# Fitting a nanobody to the helical face of an S23 ribosomal protein

A surface rich in glutamate and lysine poses a chemical problem: its charged groups are already well served by water, and a binder that covers them must offer something in return. The site considered here, on an S23 ribosomal protein from Bacillota, mixed such residues with scattered hydrophobic ones along its helices. All structures and changes in binding described below came from computation, not experiment.

Target sequence: MAQNDYSIKDFKTLIVWQKARELTQDIYKVSANFPQFETYAAKSQIIRAIASIGANIAEGNGQLYKKKQINFFNNALGSASETRHWLVIAADNGYISEEDYTVLEQKTIEIIKMLIGCIRKLQEQAEDEEIA

Starting nanobody: QVQLVESGGGLVQAGGSLRLSCAASGFTSSNYYMHWYRQAPGKEREWVAAINVGIGRTHYADSVKGRFTISRDNAKNTVYLQMNSLKPEDTAVYYCNVLILRSDLSLERYWGQGTQVTVSA

Here is the predicted structure of the unmutated complex.
């Protein structure tokens, strides 16, 4: 029984999106303490990177085709990796505490793990659709 | 079931040393932070140190830098806190803790039972 599931699941029910939303709020809070000369540099970059995680998950979830979903989830994965870079920069320059760094880094790593799992599942589904 | 078991606490004179252990079991994640926190009577819980058990990167609170060293023995799935040059203000219950993603996709924080460290003047 082939299933063409044209219903689009509400992205707000996706755990990975919910965790990305929570991490975004956390990063907004810590970025408020970045020095003024970073407003259009590191602060702008980390906010753009973290916000892009949830945005790409939502956009990917809105796609009907598995290959397109994979592309957007891969973009989210790249944004999560970039967030880790900016967290290192923030910690190295003393913009965030060591404790905040370790917590935020852990949360970002867990989102990366979730995204990898989502992509692998979608790849399996895309391969099955090609065979069928 | 996730379990964290601290050990190695005790009574020590100021200037002395202790080594705490935190044995972890019940999960399979290999890239996570193990933390030490401490809580003195009547005070809020204070973060002390953390280590990424996968890559070995270490982090310390300013109050313990240069005196405490966090390390990991991967074979025993155990994290250590070597506490040197102990001061009476280091007196506290020390807790280890981990934040990990469970198979049901819940991101949960787990605490050990704690181990008492008492530093006499």
């Amino acid at each position: 029984m082939a299933q063409n599931d044209y219903s689009i699941k509400d992205f707000k029910t996706l755990i990975v999106w919910q965790k990305a939303r929570e991490l975004t709020q956390d990063i907004y809070k810590v970025s408020a303490n970045f020095p003024q000369f970073e407003t259009y540099a590191a602060k702008s970059q980390i906010i753009r990177a973290i916000a892009s995680i949830g945005a790409n998950i939502a956009e990917g979830n809105g796609q009907l085709y598995k290959k397109k979903q994979i592309n957007f989830f891969n973009n989210a994965l790249g944004s999560a990796s970039e967030t880790r870079h900016w967290l290192v920069i923030a910690a190295d320059n003393g913009y965030i505490s060591e404790e905040d760094y370790t917590v935020l880094e852990q949360k970002t790593i867990e989102i990366i793990k979730m995204l990898i799992g989502c992509i692998r599942k979608l790849q399996e589904q895309a391969e099955d659709e090609e065979i069928a | 079931q996730v379990q964290l078991v601290e050990s190695g606490g005790g009574l020590v004179q100021a200037g002395g040393s202790l080594r705490l252990s935190c044995a972890a079991s019940g999960f399979t994640s290999s890239n996570y932070y193990m933390h030490w926190y401490r809580q003195a009577p009547g005070k809020e819980r204070e973060w002390v140190a953390a280590i990424n058990v996968g890559i070995g990167r270490t982090h310390y609170a300013d109050s313990v830098k240069g005196r405490f060293t966090i390390s990991r023995d991967n074979a025993k799935n155990t994290v250590y806190l070597q506490m040197n040059s102990l001061k009476p203000e280091d007196t506290a219950v020390y807790y280890c803790n981990v934040l990990i993603l469970r198979s049901d996709l819940s991101l949960e924080r787990y605490w050990g039972q704690g181990t008492q460290v008492t530093v006499s003047a």

Residues are numbered sequentially along each chain, not by an antibody scheme. Every substitution was made in the binder, starting from the running best.

## The three loops on the helical face

With A50→S + L101→D, predicted affinity for the target fell. Binder A50, in CDR2, had rested against target T102, and L101, in CDR3, against target M114. The variant could not be placed reliably. A carboxylate beside methionine and near target E110 was a plausible liability, although the serine may have contributed.

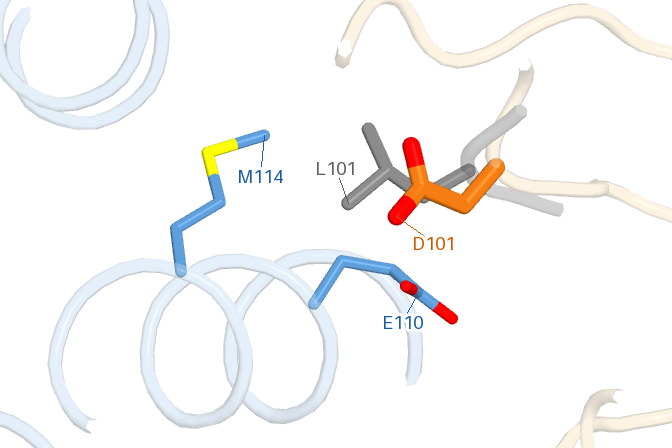
Binder L101→D overlaid on the earlier pose, with the old side chain gray, the new one orange, and target E110 and M114 blue. In every panel, a dashed line is a polar contact in that particular model; a bond that most other predictions lack is treated as absent in the text.

Given G54→D + S103→L + L105→F, the target was expected to be held more tightly, and this design became the running best. Binder positions 54 and 103 made no lasting contact, while 105 grazed target I15 and M114 both before and after. A backbone hydrogen bond to target K113 shifted from binder N31 to S30, but nothing clearly explained the gain.

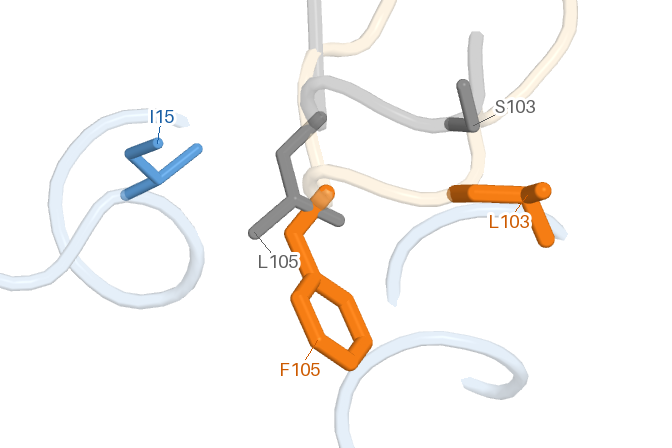
Binder L105→F and S103→L, with target I15.

S30→T + N31→S + F105→P made the binder stick far less tightly in the prediction, with no dependable pose. In CDR1, S30 had supplied the bond to target K113, and N31 had lain against target I109. Shortening residue 31 may have sacrificed that packing, while proline may have distorted CDR3.

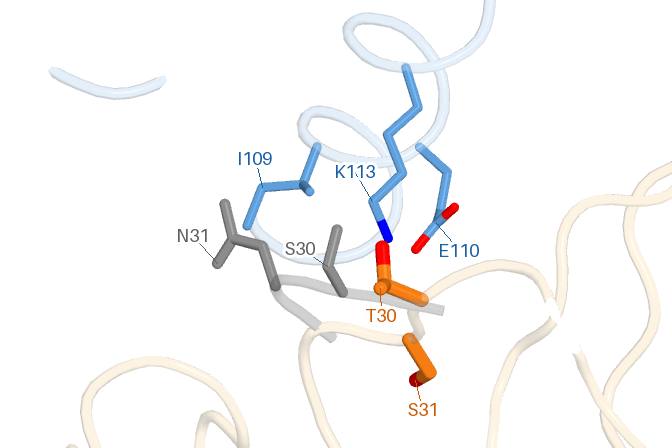
Binder N31→S and S30→T overlaid on the earlier pose, with target I109, E110 and K113.

The pair L99→Y + L101→Q greatly weakened computed affinity and left the pose uncertain. These CDR3 leucines had covered target Q106 and M114, respectively. A bulky ring might have crowded the first site, and a polar amide might have suited the second poorly.

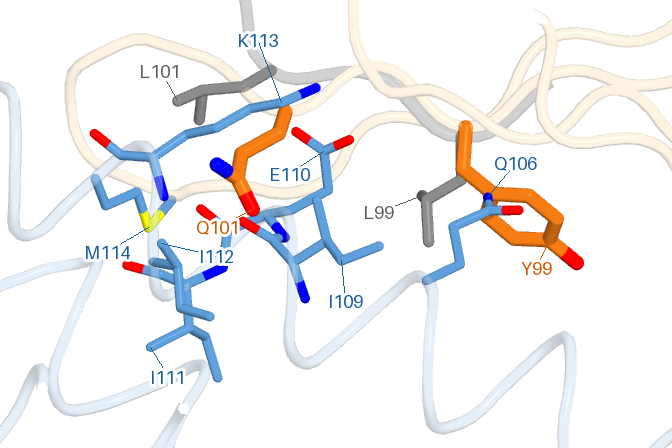
Binder L99→Y and L101→Q overlaid on the earlier pose, with target Q106 and I109 through M114.

With Y32→F + L107→A, modelled affinity dropped sharply, and no convincing complex emerged. Binder Y32 had only brushed target E110, whereas L107 had nestled against target K19 and E110. Even charged residues have hydrocarbon stems that a leucine can cover, and alanine was probably too short to do so.

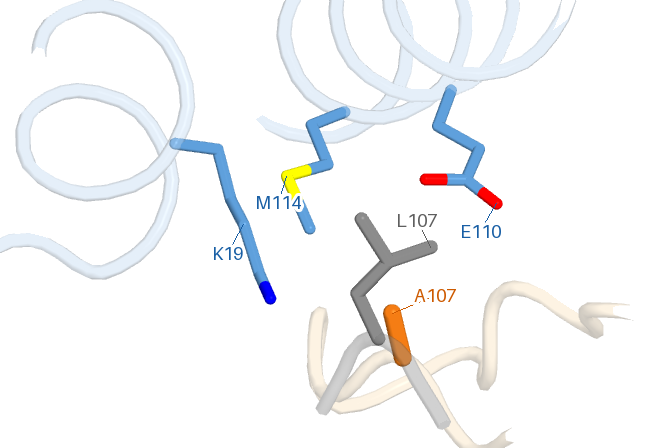
Binder L107→A, with target K19, E110 and M114.

## CDR3's flanks, CDR1 and CDR2

Adopting I100→L was predicted to tighten the hold on the target, and it gave a new running best. The CDR3 isoleucine had skimmed target E110, and leucine made no persistent contact. Moving the side-chain branch away from the backbone may have eased the loop's conformation, but the contacts themselves offered no explanation.

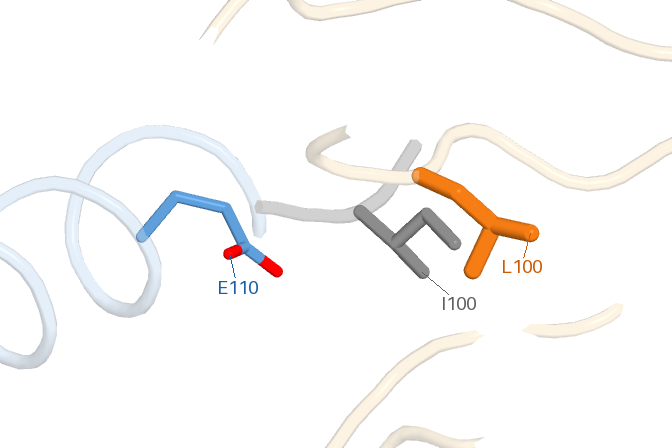
Binder I100→L, with target E110.

S30→I + Y32→L + R109→D left the binder expected to stick much more weakly, without a well-defined pose. Binder S30 had bonded to target K113 through the backbone, while Y32 and R109 had lightly touched target Q106 and V103, respectively. Reshaping CDR1 or reversing a charge beside an acidic surface could each have been responsible.

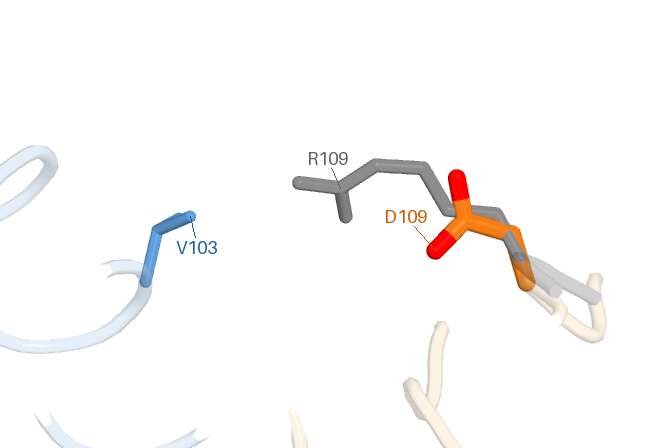
Binder R109→D, with target V103.

On its own, H59→N severely weakened predicted affinity, and the binder could no longer be positioned with confidence. This CDR2 histidine had hydrogen-bonded to target E98 and packed against target E98, Y101 and T102. Asparagine can also donate hydrogen bonds, so the ring's reach and flat surface probably mattered.

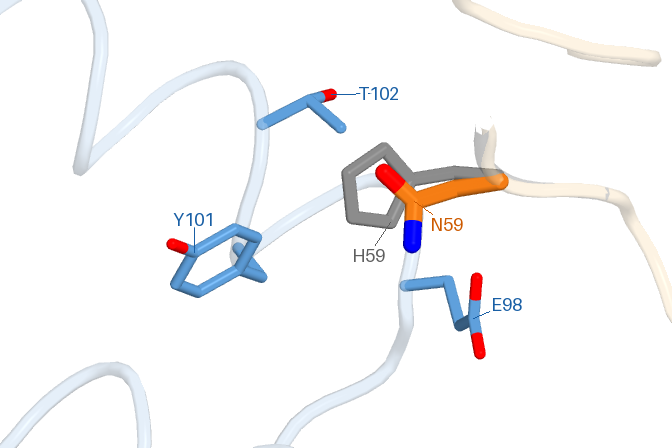
Binder H59→N overlaid on the earlier pose, with target E98, Y101 and T102.

With N31→Q + L101→A, computed affinity fell steeply. Binder Q31 and A101 formed backbone hydrogen bonds to target K113 and E110, respectively, but the earlier packing against target I109 and M114 was gone. The new bonds apparently did not repay the loss of hydrophobic contact.

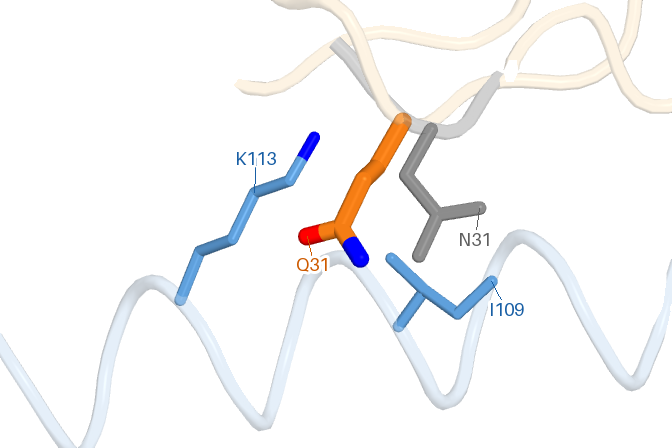
Binder N31→Q, with target I109 and K113.

Under Y33→M + L101→I, the target was expected to be held far more weakly, and the pose became unreliable. Binder Y33 in CDR1 had spanned target T102, E105 and Q106, with a backbone hydrogen bond to the last. Methionine lacked its broad ring, and isoleucine may have fitted target M114 differently from leucine; the two effects could not be separated.

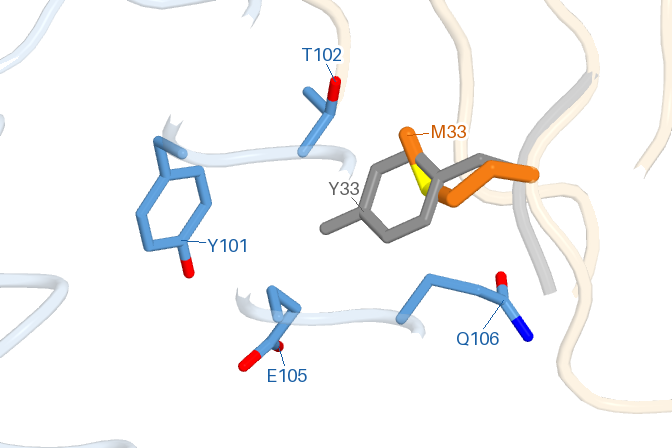
Binder Y33→M overlaid on the earlier pose, with target Y101, T102, E105 and Q106.

Y32→I + R57→E + L103→F made the modelled binder stick far less tightly, with no credible placement. Of the three original residues, only Y32 had touched the target, glancing off Q106. The contacts did not account for so large a loss, though altered loop shape or added negative charge might have.

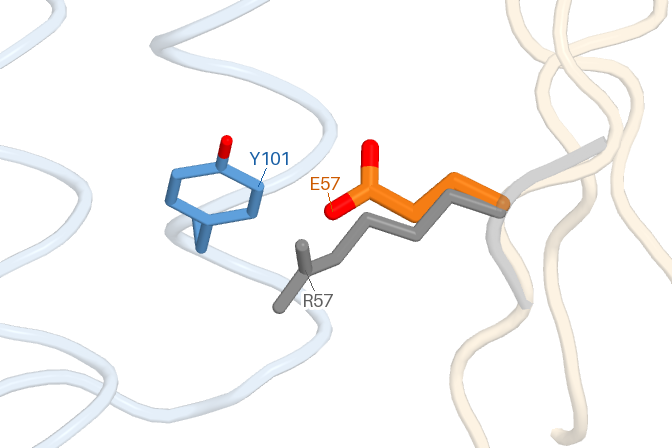
Binder R57→E, with target Y101.

## CDR3 at the I15 and M114 patch

The combination L101→M + F105→Y improved predicted affinity and became the running best. Binder M101 reached target E110 as well as M114. Y105 kept the packing that F105 had by then established against target I15 and M114, and added a backbone hydrogen bond to target K19. These gains came as binder A50 lost its packing against target T102.

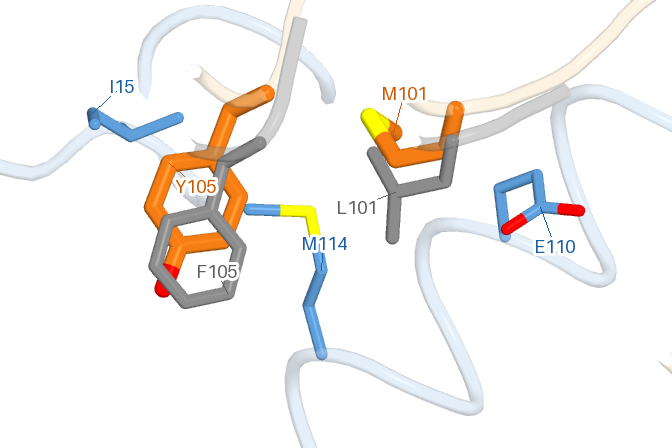
Binder F105→Y and L101→M, with target I15, E110 and M114.

With the reversion M101→L, computed affinity fell. Leucine still met both target E110 and M114, so the identity of the neighbors did not explain the difference. This isolated change did show a preference for methionine, whose longer, flexible chain perhaps fitted more closely.

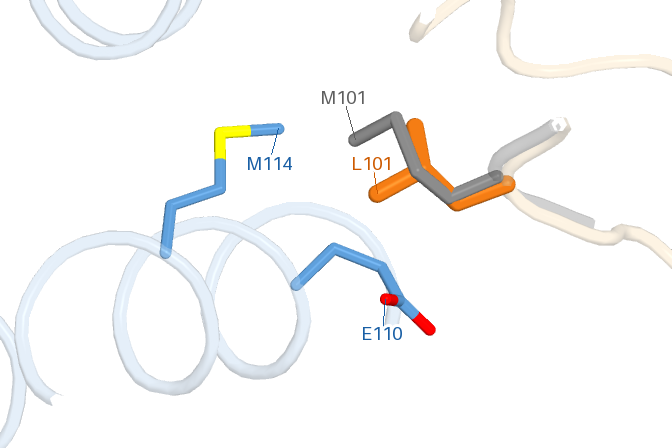
Binder M101→L, with target E110 and M114.

Introducing M101→Y + S106→Q was predicted to loosen the hold on the target. Binder Y101 added target K19 to its contacts with E110 and M114, while binder residue 106 remained at the fringe of K19. Touching more residues thus brought no net benefit, possibly because the rigid ring conformed less well than methionine.

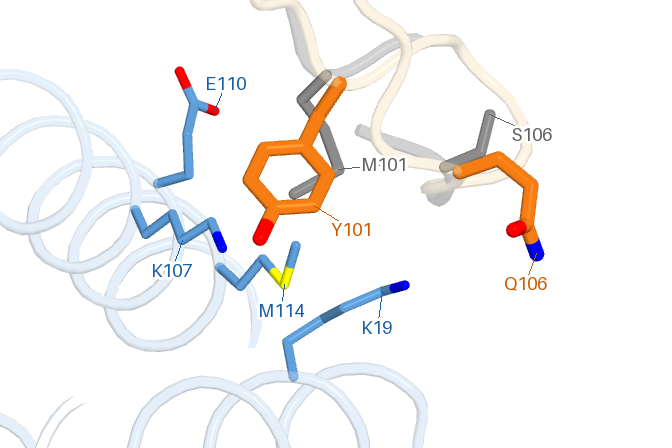
Binder M101→Y and S106→Q, with target K19, K107, E110 and M114.

R57→S + Y105→F made the binder stick more tightly in the prediction, and both substitutions entered the running best. Neither residue at CDR2 position 57 made steady contact. Binder F105 preserved the packing against target I15 and M114 and the backbone bond to target K19, suggesting that the tyrosine hydroxyl was dispensable. The source of the gain remained unclear.

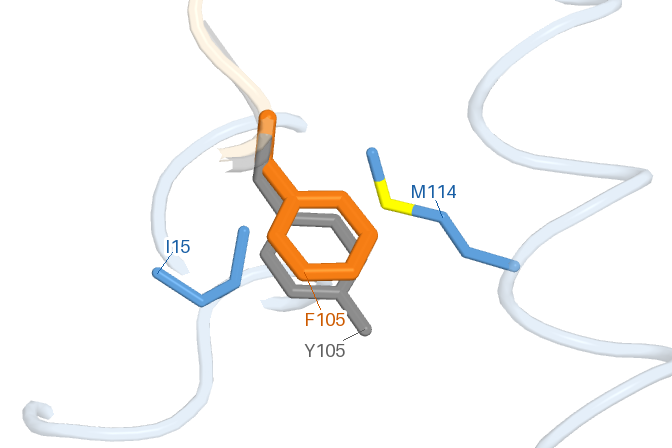
Binder Y105→F, with target I15 and M114.

## The Q106 region and its surroundings

The pair L99→M + L107→E markedly weakened modelled affinity. Binder M99 retained a backbone hydrogen bond to target Q106 and added packing there. Binder L107, however, had been lying against target K107, and the glutamate replacing it sat near target E22. Repulsion between the carboxylates was a likely cost, despite the lysines nearby.

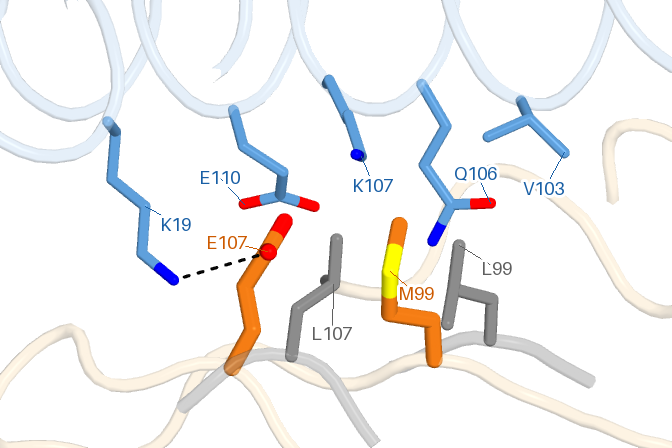
Binder L107→E and L99→M, with target K19, V103, Q106, K107 and E110.

With L100→F, predicted affinity fell a long way. The new ring made only marginal contact with target Q106, and binder S30 lost its backbone hydrogen bond to target K113. Extra bulk in CDR3 may therefore have displaced the neighboring CDR1.

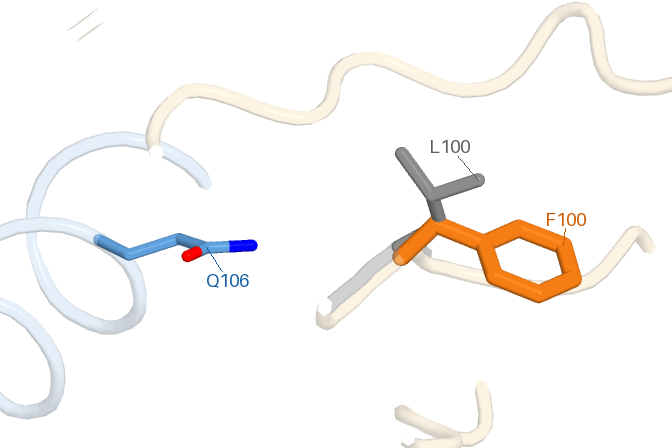
Binder L100→F, with target Q106.

Given A50→Y + F105→D, the target was expected to be held much more weakly, and no trustworthy pose was found. Binder A50 had sat at the edge of target T102, where tyrosine may have lacked room. Aspartate, meanwhile, put a charge in place of the ring that had covered target I15 and M114.

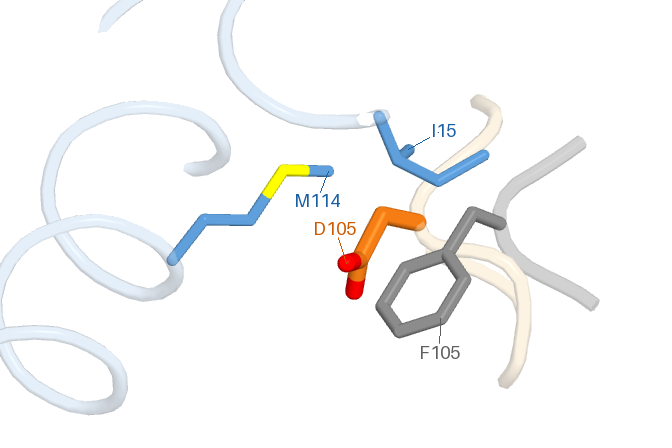
Binder F105→D overlaid on the earlier pose, with target I15 and M114.

## The interface as a whole

The best design overall carried G54→D + R57→S + I100→L + L101→M + S103→L + L105→F. It was predicted to bind far better than the starting nanobody, with a confidently modelled interface.

Final nanobody: QVQLVESGGGLVQAGGSLRLSCAASGFTSSNYYMHWYRQAPGKEREWVAAINVDIGSTHYADSVKGRFTISRDNAKNTVYLQMNSLKPEDTAVYYCNVLLMRLDFSLERYWGQGTQVTVSA

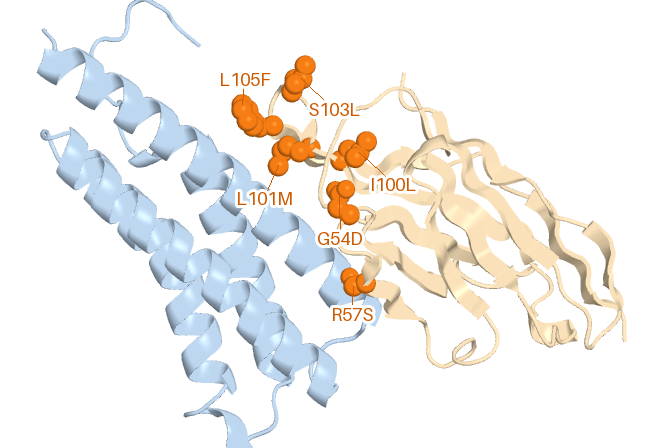
The final complex, with the target pale blue, the binder pale orange, and side chains that differ from the start shown as orange spheres.

At the acidic end of the site, the predictions favored histidine at binder position 59, against target E98, Y101 and T102. The best design also kept Y33 across target T102, E105 and Q106, with framework W47 against target E98 and E99 and framework Y37 hydrogen-bonded to the latter. Backbone hydrogen bonds linked binder residues 30, 99 and 105 to target K113, Q106 and K19, respectively, and binder N31 covered target I109.

In CDR3, the predictions favored hydrophobic side chains: methionine at 101 against target E110 and M114, an aromatic ring at 105 over target I15 and M114, and leucine at 100 and 107. They argued against asparagine at 59 and phenylalanine at 100. Less certainly, because the substitutions came in groups, they also disfavored replacing Y32 or Y33, shrinking 101 or 107 to alanine, and placing acidic residues at 101, 105 or 107.